# Design review: a nanobody against the lactose-specific IIA component

The target was the lactose-specific IIA component of the PTS system from Bacillota.

Target sequence: MDNLELVSFQLISNVGEARSALFEAMRAAREECFEEADKLVRDAEDSLIKAHESHSSLIMQEASGDKVQISLLLMHAEDQLMTTELLKGMAKEVILTHKKYSNK

Starting nanobody, numbered sequentially along the chain: QWQLVESGGGLVQAGGSLRLSCTASGFTSRIGIAGWYRQTAGNEREWVAFINDDGLTIYADSVKGRFTISRDNAKNTVYLQMNSLKPEDTAVYYCAARLLGETDWSWGQGTPVTVSS

Modelled complex:
Amino acid sequence: MDNLELVSFQLISNVGEARSALFEAMRAAREECFEEADKLVRDAEDSLIKAHESHSSLIMQEASGDKVQISLLLMHAEDQLMTTELLKGMAKEVILTHKKYSNK
Amino acid sequence: QWQLVESGGGLVQAGGSLRLSCTASGFTSRIGIAGWYRQTAGNEREWVAFINDDGLTIYADSVKGRFTISRDNAKNTVYLQMNSLKPEDTAVYYCAARLLGETDWSWGQGTPVTVSS
């Protein structure tokens, strides 16, 4: 498998873009720019779809019986994906909280 | 619309060096991911090196230690420094990139590199 490092790299890169958009969404919600905040969450979701496609290819490889070699890059990719999925859920709750307090 | 402009290829003796450049022009955003593929006659393109917006780099095993990818964000340019070139590095090198936050990839026209023994 000559693509493991490239798949991990793409996963990290797409997740990083999603993470950045999620932090910007929370900043936008703090400033009561709720349309901007919602758009930034959608942008992050699009980036996470790409990340999940890469992640699915790794799962398919291991399910086929090809042992996936563990590396620091792969472990970094996995923890970035999982922590960003959690961040997405938290960002949505933060946005809802700001919307509630704005009485909109 | 935007495009990638490649430069720096040519003919070089084994053991020599070349520096490829890939500049994004006609766009309003910066490069998110960029890198190079290479292709020899009758074969599929193979990836060589990539760099992302955070500066993380990866290299194919066949070029590790000899090739270095870097970027200059002020110029929206990505460089591939190719040292200790071998005849098996002979290929057409294609730059590939996508802009930050976007999903569509653009490709350069390809720049031939010939390494003679």

All structures and binding effects described here were computed, not measured.

## F50R

The F50R mutant was predicted to be strongly affinity-reducing. In the nanobody's CDR2, F50 had rested against target L6 and F9, whereas the mutant could not be placed reliably on the target. A charged side chain probably suited these two hydrophobic residues poorly. The starting design remained the incumbent.

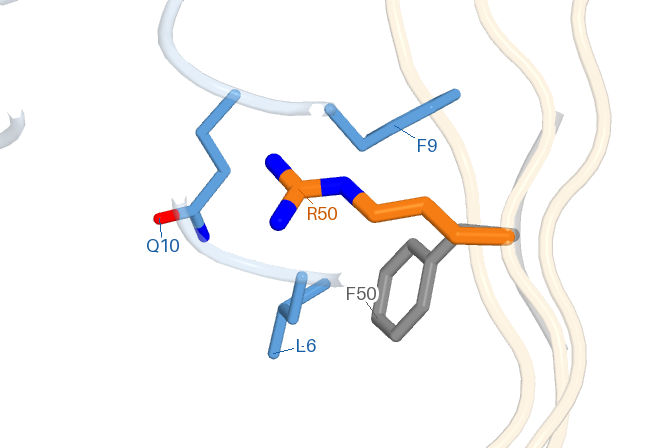
F50R overlaid on the earlier pose, with the old side chain gray, the new one orange, and target L6, F9 and Q10 blue. Each close-up shows one of several predicted models, with close polar atoms joined by dashes; the description keeps to bonds found in a majority of the models.

## I58R

With I58R, predicted binding came out far weaker than for the incumbent. I58, also in CDR2, had lain against target E5, L6 and F9. Arginine might in principle have paired with E5, but no dependable binding geometry emerged, suggesting that compact nonpolar packing mattered more here.

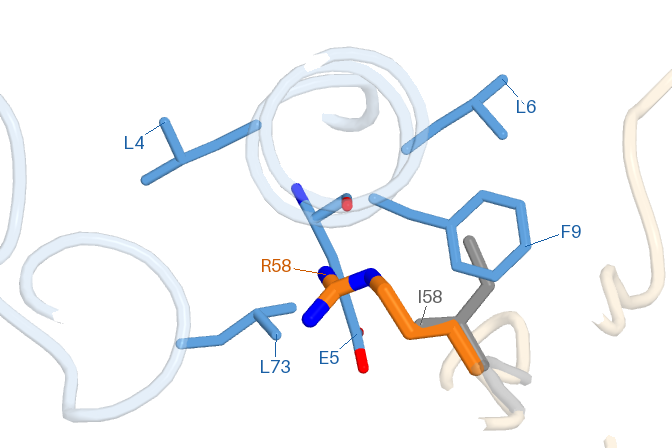
I58R overlaid on the earlier pose, with target L4, E5, L6, F9 and L73.

## N52Y

The predicted affinity class for N52Y was severely compromised. CDR2 residue N52 had touched target F9 and S13 and hydrogen-bonded to the serine. The mutant's placement was uncertain, but a tyrosine ring may have been too large to fit there and keep that bond.

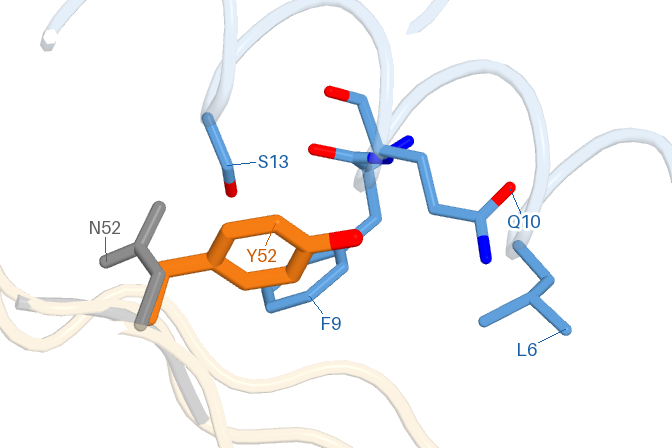
N52Y overlaid on the earlier pose, with target L6, F9, Q10 and S13.

## T103S

The T103S mutant was classified as affinity-enhancing in the prediction. T103 in CDR3 had leaned on target K50, which the serine only grazed. The swap removed a methyl group and kept the hydroxyl, but the reduced contact did not explain the gain. This mutant became the incumbent, and S103 was carried forward.

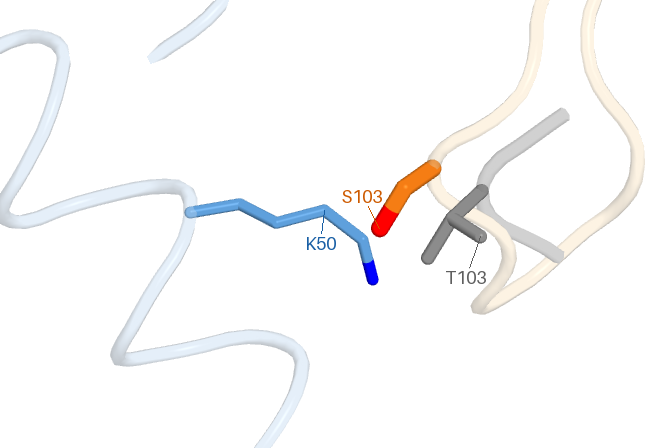
T103S beside target K50.

## F50H

With F50H, modelled binding fell far below the incumbent's. Phenylalanine's contacts with target L6 and F9 gave way to a complex too uncertain to interpret. Histidine is aromatic but smaller and more polar, so this result and F50R together pointed to a need for hydrophobic surface, which a ring alone did not meet.

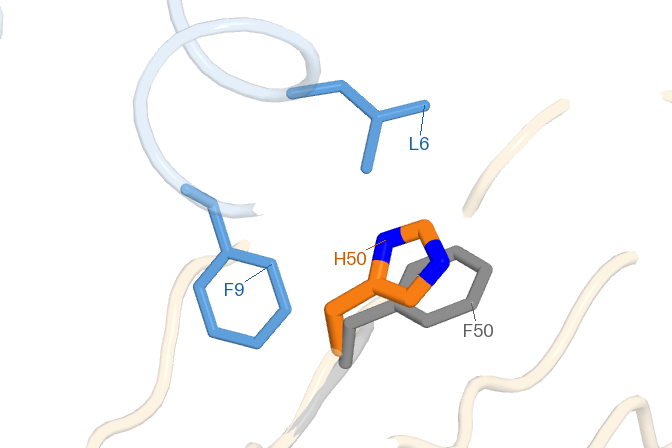
F50H overlaid on the earlier pose, with target L6 and F9.

## E102W

For E102W, computed affinity was heavily compromised. E102 in CDR3 had made no consistent contact, and tryptophan only brushed target K50. Meanwhile, the neighbouring binder residue G101 lost its backbone hydrogen bond to target E17. The bulky ring may have shifted the loop while offering little packing in return.

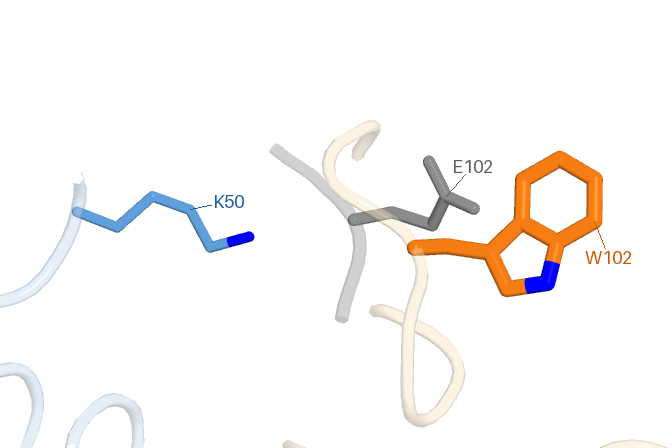
E102W beside target K50.

## I33Q

The predicted classification of the I33Q mutant was sharply affinity-reducing. I33 in CDR1 had sat against target F9 and S13, and with glutamine no convincing arrangement was found. A flexible polar amide was probably a poor substitute for a branched hydrocarbon next to the phenylalanine ring.

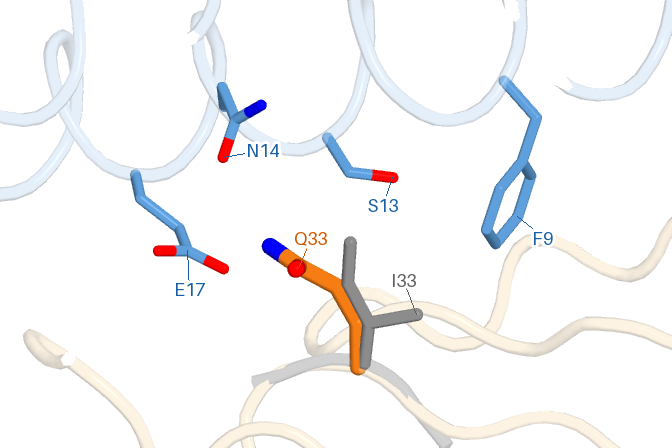
I33Q overlaid on the earlier pose, with target F9, S13, N14 and E17.

## N52Y revisited

With N52Y, now alongside S103, predicted binding again came out far weaker than for the incumbent. No reliable geometry replaced asparagine's packing against target F9 and S13 or its hydrogen bond to S13. The change in CDR3 had apparently done nothing to accommodate tyrosine in CDR2.

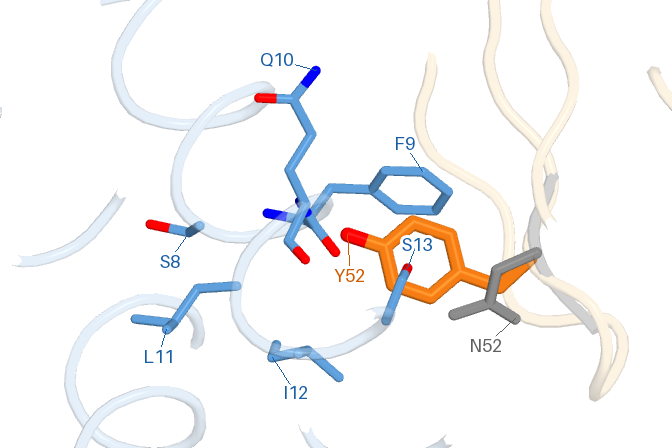
N52Y overlaid on the earlier pose, with target S8, F9, Q10, L11, I12 and S13.

## R98M

The modelled affinity class for R98M was severely compromised. R98 in CDR3 had formed a hydrogen bond to target N14 and a salt bridge with target E17. The mutant had no well-defined placement. Methionine kept much of the length but lacked the charge and hydrogen-bond donors, which likely accounted for the loss.

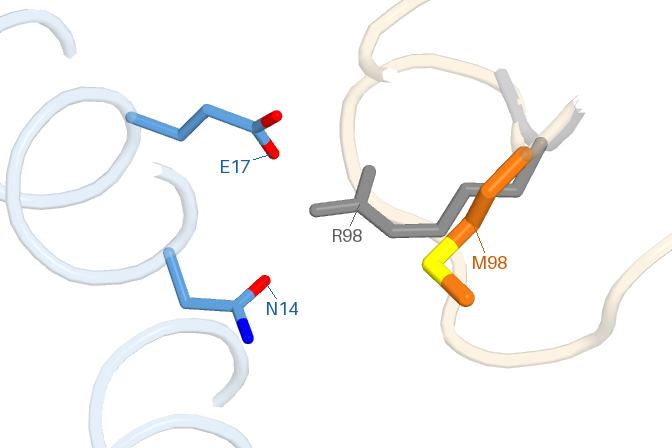
R98M overlaid on the earlier pose, with target N14 and E17.

## I58N

The I58N mutant was computed to be strongly affinity-reducing. Isoleucine had covered target E5, L6 and F9, while the asparagine model was too uncertain to assign contacts. A small neutral amide fared poorly, as arginine had, so lost hydrophobic packing seemed a better shared explanation than size or charge.

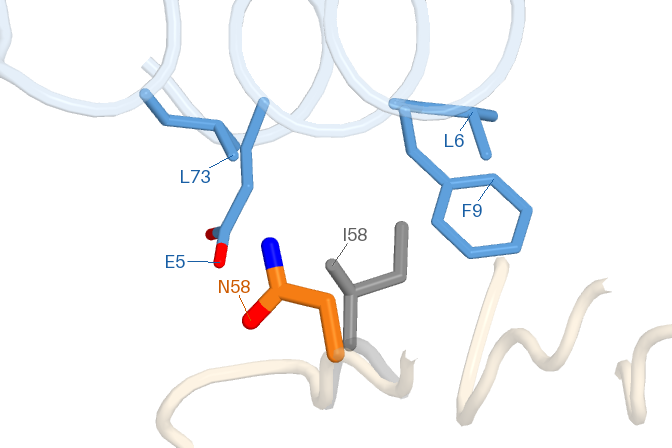
I58N overlaid on the earlier pose, with target E5, L6, F9 and L73.

## R98A

With R98A, binding was predicted to be much weaker than for the incumbent. Alanine could not reproduce arginine's bonds to target N14 and E17, and the complex was again poorly defined. With both long and short nonpolar replacements disfavored, those polar interactions looked important.

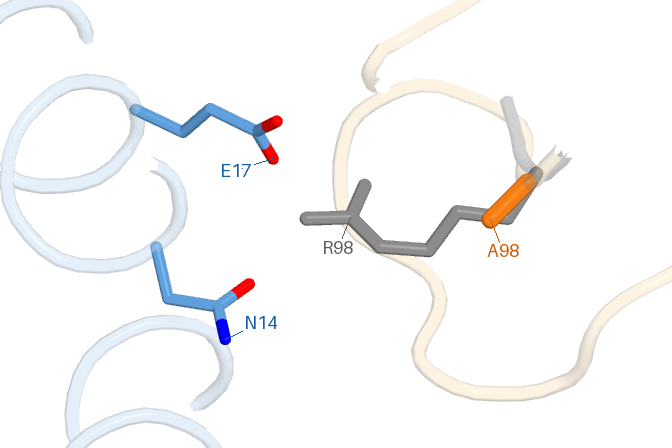
R98A overlaid on the earlier pose, with target N14 and E17.

## G32S

The predicted affinity class for G32S was compromised, though less severely than in the preceding losses. G32 in CDR1 had scarcely reached target E17, and serine gained a hydrogen bond to it. However, binder R98 now lay close to the similarly charged target K50. That repulsion, or the loss of glycine's backbone freedom, may have outweighed the new bond.

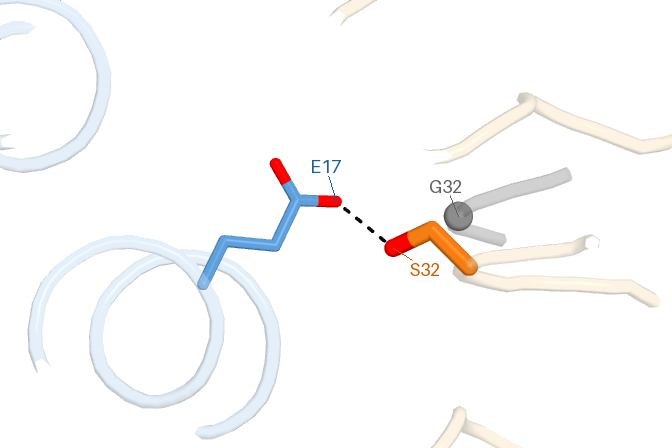
G32S beside target E17.

## G32R

The G32R mutant was classed as strongly affinity-reducing by the computation. Glycine's marginal contact with target E17 was not turned into any dependable interaction, despite the complementary charge, and the nanobody's placement became uncertain. Together with G32S, this suggested that position 32 had little room for a side chain or needed glycine's flexibility.

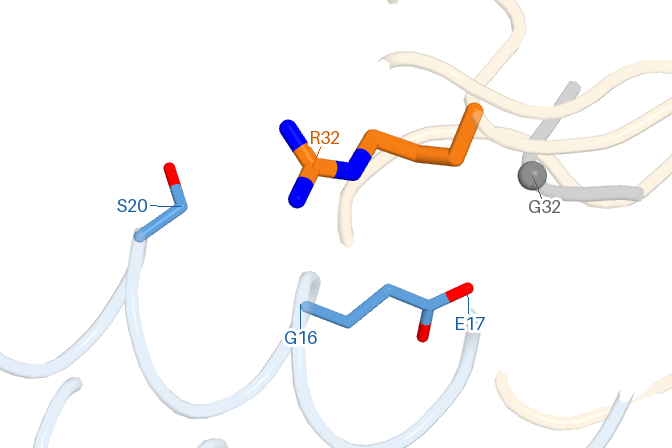
G32R with target G16, E17 and S20.

## I58R revisited

With I58R, this time in the S103 background, computed binding came out far below the incumbent's. Once more, no trustworthy complex formed without isoleucine's contacts to target E5, L6 and F9. The repeat supported a nonpolar preference at this position.

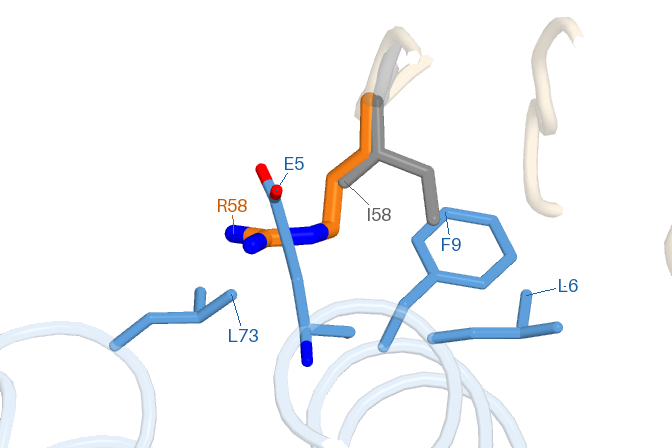
I58R overlaid on the earlier pose, with target E5, L6, F9 and L73.

## I51K

For I51K, predicted affinity was essentially unaltered. Both isoleucine and lysine at this CDR2 position made only glancing contact with target F9. Unlike those of binder F50 and N52, this side chain probably pointed mostly away from the interface. The incumbent kept I51.

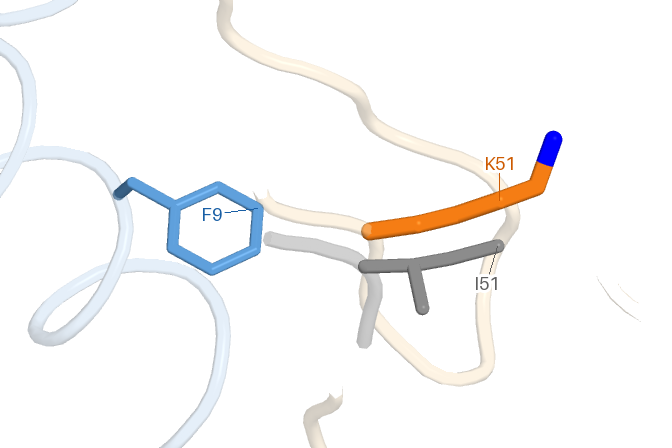
I51K beside target F9.

## G101R

The G101R mutant was predicted to be affinity-enhancing. G101 in CDR3 had offered only a hydrogen bond from its backbone to target E17. Arginine kept that bond and added one to the backbone of E17. It also lay along target E17 and A21, hydrogen-bonded to S20 and formed a salt bridge with E24.

Its long aliphatic stem and charged tip appeared well matched to this acidic stretch of helix, extending the interface without giving up the existing backbone bond. The mutant became the incumbent.

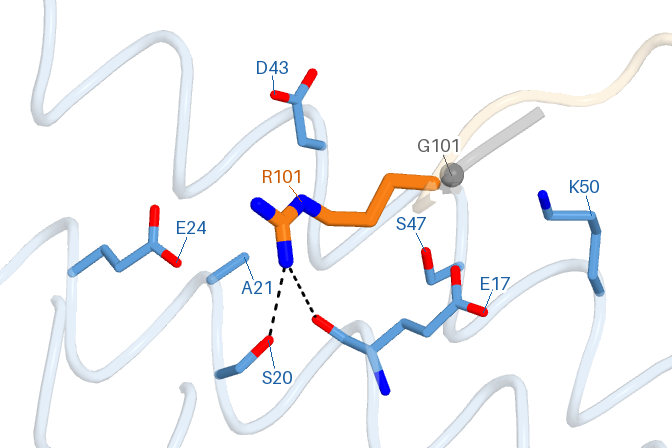
G101R with target E17, S20, A21, E24, D43, S47 and K50.

## T103S with G101R

The best design overall carried T103S and G101R. Its predicted binding was far better than that of the starting nanobody, although the interface was modelled with only moderate confidence.

Final sequence: QWQLVESGGGLVQAGGSLRLSCTASGFTSRIGIAGWYRQTAGNEREWVAFINDDGLTIYADSVKGRFTISRDNAKNTVYLQMNSLKPEDTAVYYCAARLLRESDWSWGQGTPVTVSS

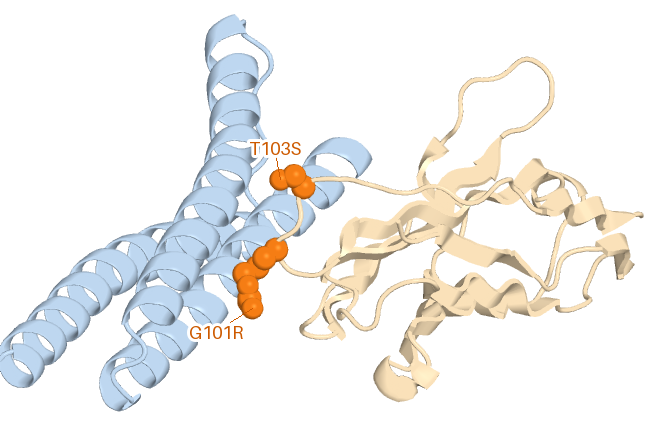
The whole final complex, with the target pale blue, the binder pale orange, and the side chains changed by T103S and G101R as orange spheres.

## What the target wanted from a binder

The predictions favored hydrophobic cover over target L6 and F9, supplied by binder I33, F50 and I58, with the compact N52 hydrogen-bonding to target S13. Binder W47 added packing against target D2 and L6, binder L56 against target F9 and I12, and binder K64 paired with target E5, though these three positions were never varied.

Further along the target helix, the predictions favored arginines: binder R98 for target N14 and E17, and binder R101 for target E17, S20, A21 and E24. Binder L100 also rested on E17. Near target K50, serine was preferred to threonine at binder position 103 for reasons that remained unclear. In the final model, K50 hydrogen-bonded to the backbone of binder E102 but also sat close to the positive charge of binder R98.

The swaps to avoid, on these predictions, were polar or charged residues at binder positions 33, 50 and 58, nonpolar residues at 98, bulky aromatics at 52 and 102, and added side chains at 32. A nearby target glutamate was not enough to justify an arginine, which helped at 101 but was strongly disfavored at 32 and 58.